The target is Fe2+ transport system protein A from Rhodospirillales, and its site poses a problem of mixed chemistry. Nonpolar side chains from a helix (M45), a loop (M70) and a strand (Y72, L74) lie among serines, backbone groups and arginines. A binder must cover the greasy surface without leaving buried polar groups short of partners.

Target sequence: MIDDCNDCCGDTKNDKTLADLKAGEQSTIICISGDDSLKRRLSSMGVVKGTQISLDRKAPLGDPRAYELMGYKLSLRQAEAKQIVIEG

The binder is a nanobody, numbered sequentially along its chain rather than by an antibody scheme.

Starting sequence: EVQLVESGGGVVQPGGSLRLSCAASGSISSNNVMAWYRQAPGKQRELVALITYSGKTYSADSVKGRFTISRVNAKDTVYLQMNSLRPEDTALYYCYMIEIGDYYNEEYWGQGTLVTVSS

Modelled complex:
Amino acid sequence: MIDDCNDCCGDTKNDKTLADLKAGEQSTIICISGDDSLKRRLSSMGVVKGTQISLDRKAPLGDPRAYELMGYKLSLRQAEAKQIVIEG
Amino acid sequence: EVQLVESGGGVVQPGGSLRLSCAASGSISSNNVMAWYRQAPGKQRELVALITYSGKTYSADSVKGRFTISRVNAKDTVYLQMNSLRPEDTALYYCYMIEIGDYYNEEYWGQGTLVTVSS
């Protein structure tokens, strides 16, 4: 397990996730609740605790959706986005 | 196809410095993240630092303040400046790239360059 600091602790069932981010909104990543394989892959793309992430104001409804982080765009499926806990 | 070639590893004393380099070659898109991973004997491979094409960086807490990642996009080359080296930094250091596509991502790994920190 490469990055345990991205683990979610405690109850996350009511937490806001990246799937809940609305077009034009920005938030900060708190943790990733998925399995170790998902955590490792997302971390390699810069999806780590403390990273600012946003959804374009003109983002269409659909799957996957393009998010912006660390100066680039990353498409994530909603199943993945549901596992990324954010502030708010 | 992308190939990654690391260089700059070696043996240094505690407190010393090394600079690792990794040159990427082949058909490289601009939508990529480059990184350094390391693996010490008997341990899991861990992310050390990453840098996006636009130059934004992340470093593991264990190396913050001591290691600096940088890149020169015109050369498709990433660097790791390692200062204040400690025996626990001894590991095989791997260059890594992930290309971010519309439908899939493609990962590439180098062969690794050995860093040994011993007194």
């Amino acid at each position: 397990m490469i990055d345990d600091c991205n683990d979610c602790c405690g109850d996350t069932k009511n937490d806001k996730t990246l799937a809940d981010l609305k077009a034009g909104e920005q938030s900060t990543i708190i943790c990733i609740s998925g399995d170790d394989s998902l955590k490792r892959r997302l971390s390699s793309m810069g999806v780590v605790k403390g990273t600012q992430i946003s959804l374009d104001r003109k983002a269409p409804l659909g799957d996957p959706r393009a998010y912006e982080l660390m100066g680039y765009k990353l498409s994530l499926r909603q199943a993945e986005a549901k596992q990324i806990v954010i502030e708010g | 196809e992308v190939q990654l070639v690391e260089s700059g590893g070696g043996v240094v004393q505690p407190g010393g410095s090394l600079r690792l380099s990794c040159a990427a070659s082949g058909s490289i898109s601009s939508n990529n993240v480059m990184a350094w991973y390391r693996q010490a004997p008997g341990k899991q491979r861990e992310l050390v630092a990453l840098i996006t094409y636009s130059g934004k960086t992340y470093s593991a807490d264990s190396v913050k303040g001591r290691f600096t990642i940088s890149r020169v996009n015109a050369k498709d080359t990433v660097y790791l400046q390692m200062n204040s080296l400690r025996p626990e930094d001894t590991a095989l250091y791997y260059c890594y790239m992930i290309e971010i596509g519309d439908y899939y991502n493609e990962e590439y790994w180098g062969q690794g360059t050995l860093v040994t920190v011993s007194s």

At the outset, binder V33, L50, T52, K56, Y58, I98 and I100 rest against the target's M45, G46, V48, M70, Y72 and L74. Binder T52 and S54 hydrogen-bond to the backbone of target M70, while binder Y37 and Y96 meet target S44. All structures and outcomes here are computed predictions, not measurements.

## Trial 1: Y103R

With Y103R applied, predicted binding is enhanced. The tyrosine, in CDR3, has no consistent contact with the target, and the arginine lies near target R77. Like charges should repel, so the contacts do not explain the gain. The variant becomes the running best.

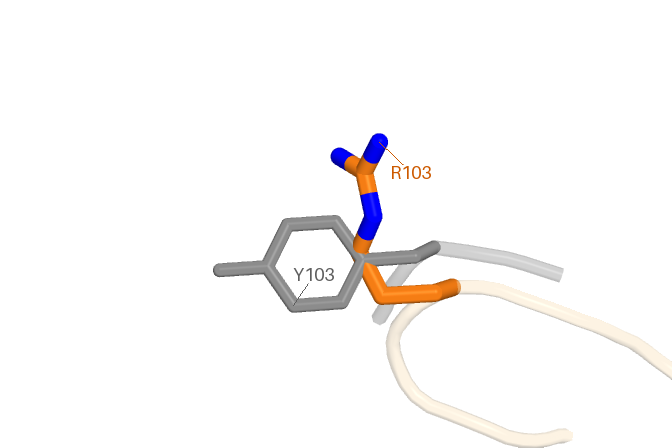
Y103R is shown with no target residue near enough to draw; in the close-ups, old side chains are gray, new ones orange and target residues blue. Dashes in these pictures mark polar contacts in a single prediction; the text counts only contacts that most of the models share.

## Trial 2: T52N and K56N

In the T52N/K56N variant, the predicted interaction is greatly weakened, and no reliable bound arrangement emerges. Both original CDR2 residues lie against target M70, and T52 also touches target Y72 and bonds to the M70 backbone. Asparagine offers less nonpolar surface than either, which may matter here, but their effects cannot be separated. Neither mutation is kept.

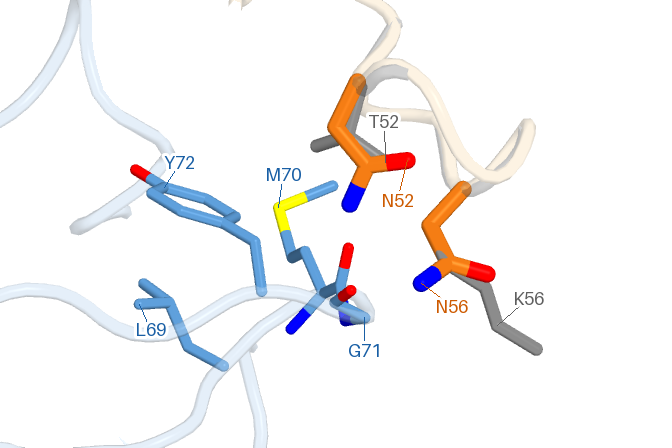
T52N and K56N, overlaid on the earlier design's pose, with target M70, G71 and Y72.

## Trial 3: V33H

The mutation V33H makes the modelled hold on the target far looser. Valine 33, in CDR1, packs against the ring of target Y72, whereas the histidine variant cannot be placed with confidence. An imidazole is larger and more polar, and plausibly does not fit the space. Valine stays.

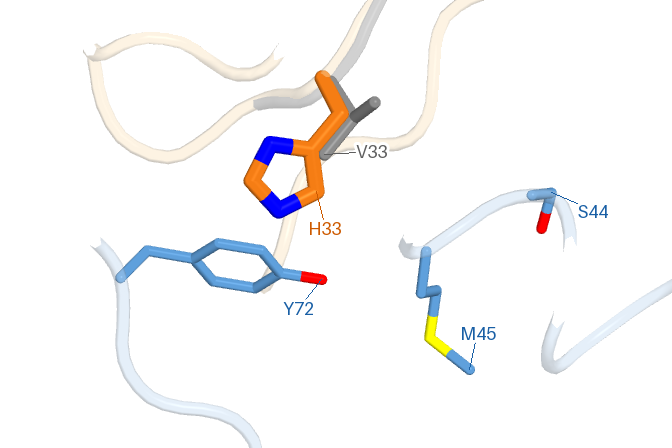
V33H, overlaid on the earlier design's pose, with target S44, M45 and Y72.

## Trial 4: S54D and E107P

For S54D with E107P, the computed verdict is much worse binding, with no dependable complex. Binder S54 hydrogen-bonds to the backbone of target M70, where a carboxylate could meet an unfriendly carbonyl oxygen. Binder E107 has no regular contact, but proline could distort CDR3. Either might be responsible, and both are discarded.

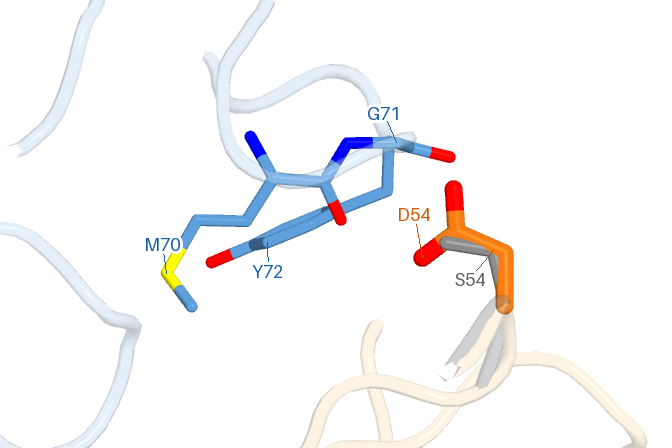
S54D, overlaid on the earlier design's pose, with target M70, G71 and Y72.

## Trial 5: N105H

Were the running best to take on N105H, the expected result would be a loss of binding. The asparagine, in CDR3, grazes target M45, and the histidine merely grazes target R41. Binder Y37 picks up a hydrogen bond to target S44, so the contacts give no clear reason for the decline. The mutation is set aside.

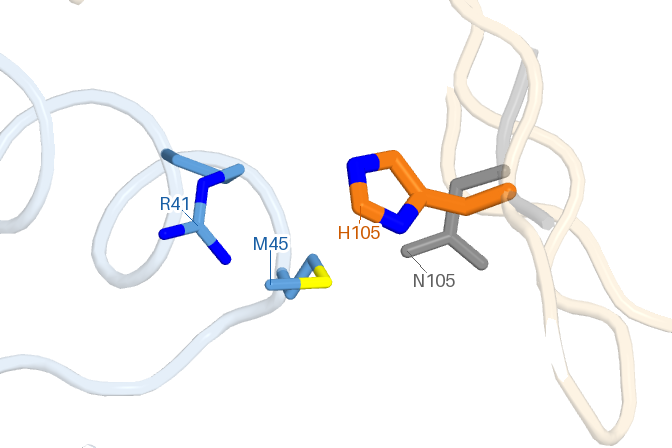
N105H with target R41 and M45.

## Trial 6: K56E and Y96N

The pair K56E and Y96N counts as a predicted winner. Glutamate 56 leans on target M70 as lysine did, suggesting that this contact does not need a positive charge. At binder position 96, asparagine gives up tyrosine's packing and hydrogen bond with target S44 and only brushes it, while binder I98 now packs there. The smaller residue may let the helix settle differently, though neither mutation is tested alone. Both join the running best.

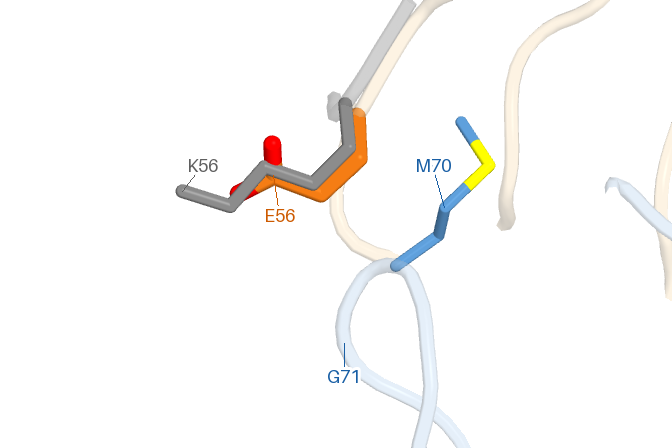
K56E with target M70 and G71.

## Trial 7: Y58L, I98L and N105V

With Y58L, I98L and N105V applied, predicted binding is sharply reduced, and the nanobody finds no convincing position. Before the change, binder Y58 covers target V48, I98 covers target S44 and M45, and N105 lightly touches target M45 and L74. All the replacements are hydrophobic, so greasiness alone appears insufficient; shape probably matters too. No single mutation can be blamed, and none is retained.

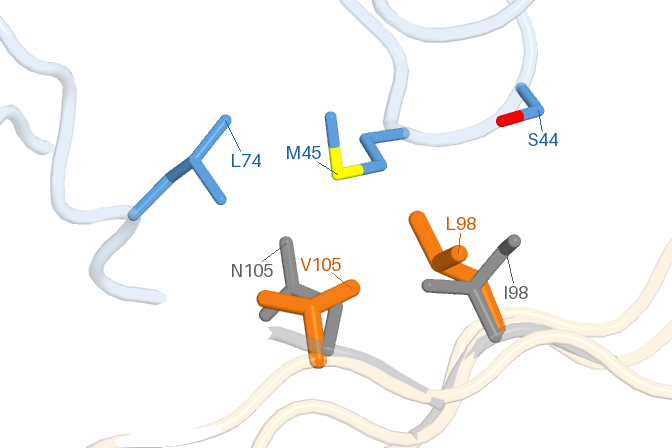
I98L and N105V, overlaid on the earlier design's pose, with target S44, M45 and L74.

## Trial 8: I100W

In the I100W variant, the modelled interaction is drastically weakened. Isoleucine 100, in CDR3, nestles among target M45, Y72 and L74, linking helix and strand. With tryptophan, the complex is no longer confidently predicted, probably because a rigid indole is too bulky for that spot. Isoleucine remains.

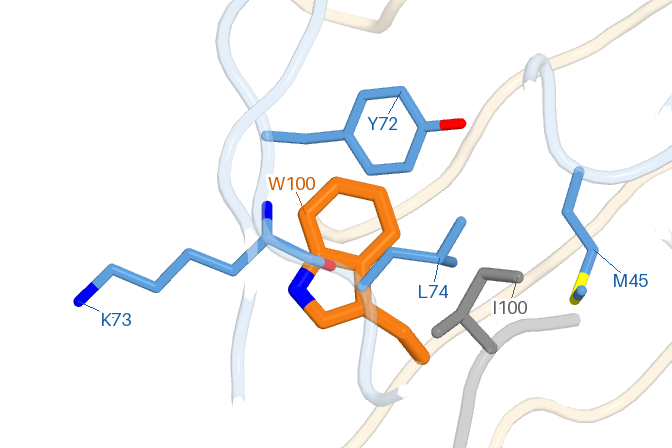
I100W with target M45, Y72, K73 and L74.

## Trial 9: N31E, L50N and D102G

Together, N31E, L50N and D102G make the predicted grip much looser, leaving the binding mode uncertain. Binder N31 and D102 only skim target Y72 and S75, respectively, but L50 packs against target G46 and M70. Putting an amide on that nonpolar contact is the likeliest cause, although the added charge or a more flexible CDR3 could contribute. The running best is unchanged.

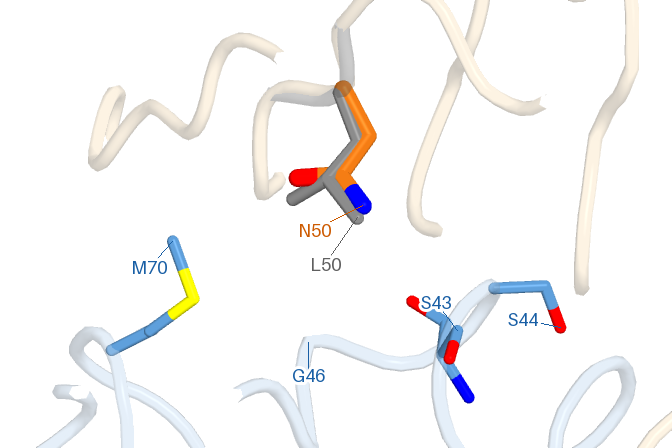
L50N, overlaid on the earlier design's pose, with target S43, S44, G46 and M70.

## Trial 10: N31R and D102E

For N31R with D102E, the computed verdict is roughly steady binding. Arginine 31 reaches the backbone of target K73 with a hydrogen bond, where asparagine only skimmed target Y72. Glutamate 102, like aspartate, just brushes target S75. Binder Y53, S54 and N105 gain packing on target Y72, G71 and M45, respectively. These additions bring no clear benefit, perhaps because an exposed hydrogen bond largely replaces one with water. The pair is not carried forward.

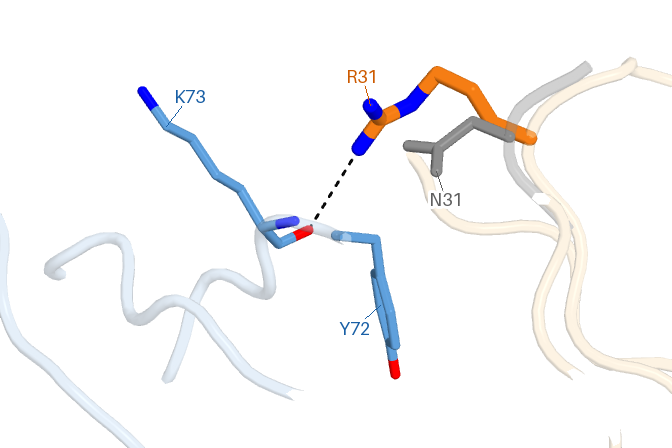
N31R with target Y72 and K73.

## Trial 11: T52P, E56N and N105H

Were the binder to take on T52P, E56N and N105H, the expected result would be improved binding. Proline 52 loses threonine's hydrogen bond to the backbone of target M70 but keeps the packing on M70 and target Y72. Asparagine 56 still rests on M70. Histidine 105 turns glancing contacts with target M45 and L74 into real packing and bonds to the backbone of target S75. Elsewhere, the backbone of binder D102 bonds to S75, and binder Y37 and S54 pack on target S44 and G71.

All three mutations enter the running best, and they share the credit. N105H alone was unfavorable in trial 5, so its value seems to depend on its surroundings. Asparagine 56 is also tolerated here, which casts suspicion on T52N in trial 2.

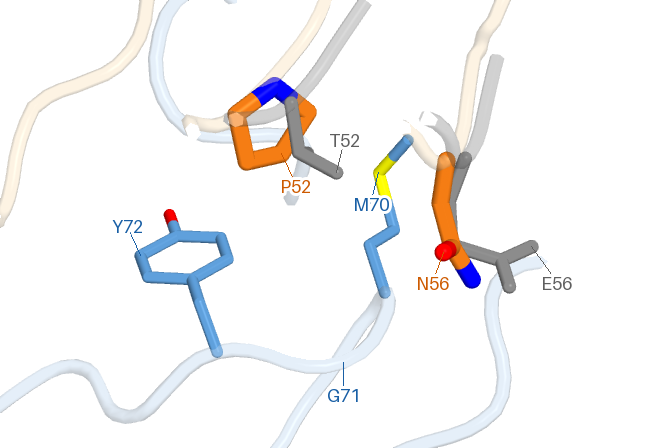
T52P and E56N with target M70, G71 and Y72.

## Trial 12: Y104D and H105N

The pair Y104D and H105N counts as a predicted loser. Neither residue at binder position 104 holds a lasting contact. Asparagine 105 forfeits histidine's packing on target M45 and L74 and its bond to the target S75 backbone, keeping only a light touch on M45. Binder Y37 and L47 also slip off target S44 and S43. This suggests that histidine is useful in this setting, though Y104D could act indirectly. Both mutations are dropped.

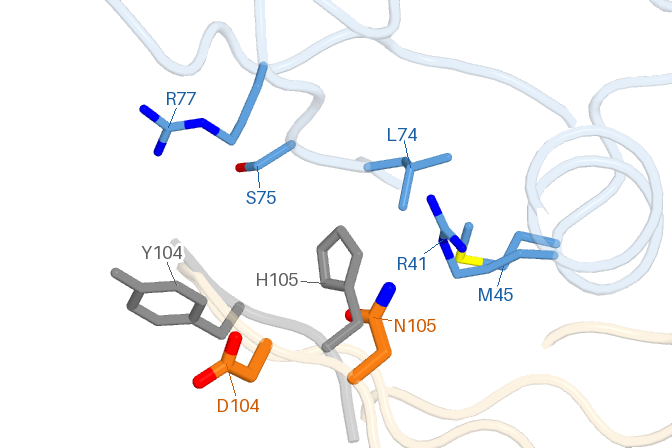
H105N and Y104D with target R41, M45, L74, S75 and R77.

## Trial 13: V33F

With V33F applied, predicted binding is severely reduced. The valine's contact with target Y72 gives way to a complex that cannot be modelled reliably. Phenylalanine is nonpolar yet fares as poorly as histidine, pointing to size or shape as the constraint. Valine is retained.

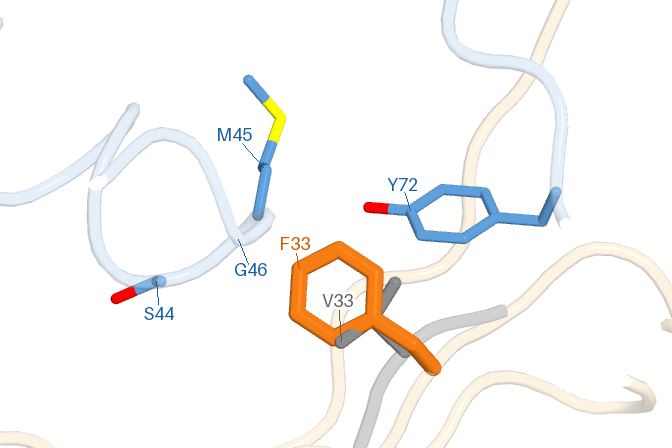
V33F with target S44, M45, G46 and Y72.

## Trial 14: V33L and L50W

In the V33L/L50W variant, the computed interaction is far weaker, with no trustworthy docking arrangement. Binder V33 sits against target Y72, and L50 against target S44, G46 and M70. Both mutations add volume where the proteins already meet closely, so crowding is a reasonable inference, though either could cause it. The running best stands.

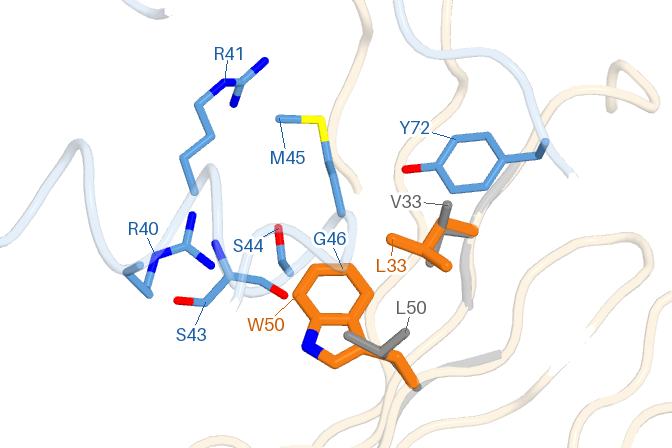
L50W and V33L, overlaid on the earlier design's pose, with target S44, M45, G46 and Y72.

## Trial 15: P52T, Y53R and I98V

The combination of P52T, Y53R and I98V loosens the modelled hold. Threonine 52 restores the hydrogen bond to the backbone of target M70 and keeps the packing, while binder position 53 stays out of regular contact. Valine 98, a carbon shorter than isoleucine, still meets target S44 but loses target M45. Binder Y37, L47 and L50 also lose packing on the target helix at S43 and S44. Poorer coverage of the helix may outweigh the recovered bond. None of the three is adopted.

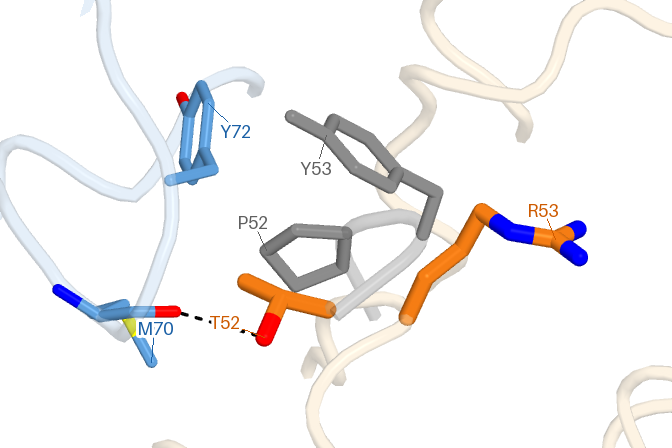
P52T and Y53R with target M70 and Y72.

## Trial 16: S54Q and E107D

For S54Q with E107D, the predicted verdict is improved binding. Glutamine 54 gives up serine's bond to the target M70 backbone and its packing on target G71, and only skims that region. Binder E107, which by now forms salt bridges with target R40 and R41, becomes an aspartate paired with R40 alone. Binder H105 also loses its packing on target L74.

The visible gain is at binder Y37, which packs on R40, bonds to its backbone, and exchanges packing on target S44 for a hydrogen bond. The shorter acid may let the helix sit more favorably, but the mutations are not tested separately. Both are carried forward.

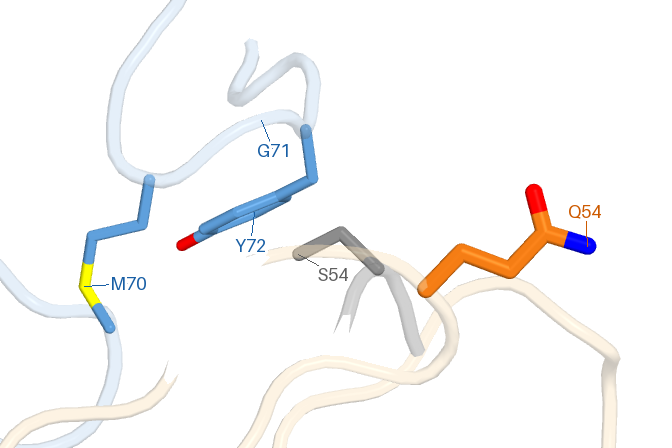
S54Q with target M70, G71 and Y72.

## Trial 17: I98T

Were the binder to take on I98T, the expected result would be a large loss of binding. Isoleucine packs on target R41, S44 and M45. Threonine keeps M45 and hydrogen-bonds to S44, but no longer packs on R41 or S44. Meanwhile, binder Y37 loses its contacts with target R40 and its bond to S44. A small polar side chain apparently cannot support the helix as isoleucine does, so the mutation is not kept.

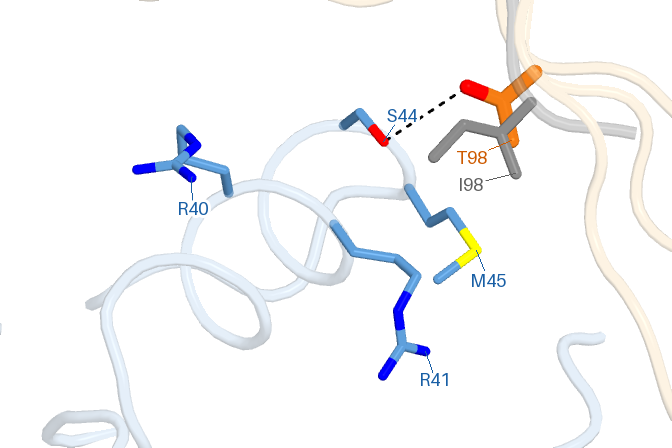
I98T with target R40, R41, S44 and M45.

## The resulting design

The best design overall comes from trial 16 and carries T52P, S54Q, K56N, Y96N, Y103R, N105H and E107D. Its interface is confidently modelled, and it is predicted to bind far better than the start.

Final sequence: EVQLVESGGGVVQPGGSLRLSCAASGSISSNNVMAWYRQAPGKQRELVALIPYQGNTYSADSVKGRFTISRVNAKDTVYLQMNSLRPEDTALYYCNMIEIGDRYHEDYWGQGTLVTVSS

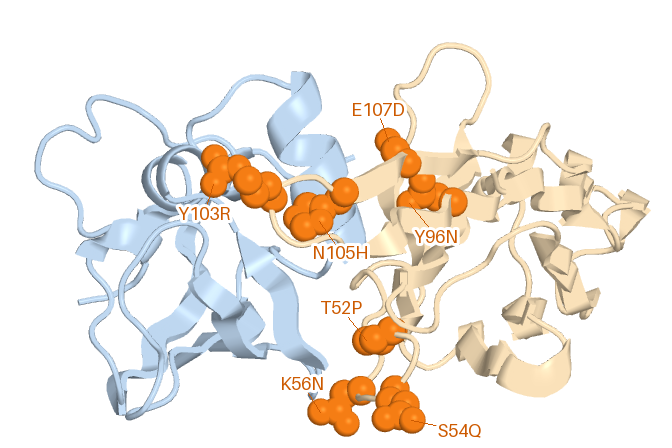
The whole final complex, with the target pale blue, the binder pale orange and side chains that differ from the start as orange spheres.

## What this target wants

The predictions favor a closely fitted aliphatic core: binder V33 against target M45 and Y72, I98 against the helix, and I100 among target M45, Y72 and L74. Single mutations support each of these. Binder L50, P52 and Y58 extend the nonpolar cover over target M70, though they are changed only in combinations.

Around this core, the favored design pairs polar groups with specific partners. Binder Y37 and N96 bond to target S44, and D107 pairs with target R40, on which binder Y37 and W109 pack. Binder N56 meets target M70 backbone to backbone, and H105, useful only in some settings, covers target M45 and bonds to the S75 backbone. In the final model, binder R103 bonds to the backbone of target D63 and lies against target P64 and R77.

The predictions argue against rings at binder position 33, a bulky aromatic at 100 and a small polar residue at 98. They also discourage trading core packing for a hydrogen bond, since an added contact does not by itself make a design better.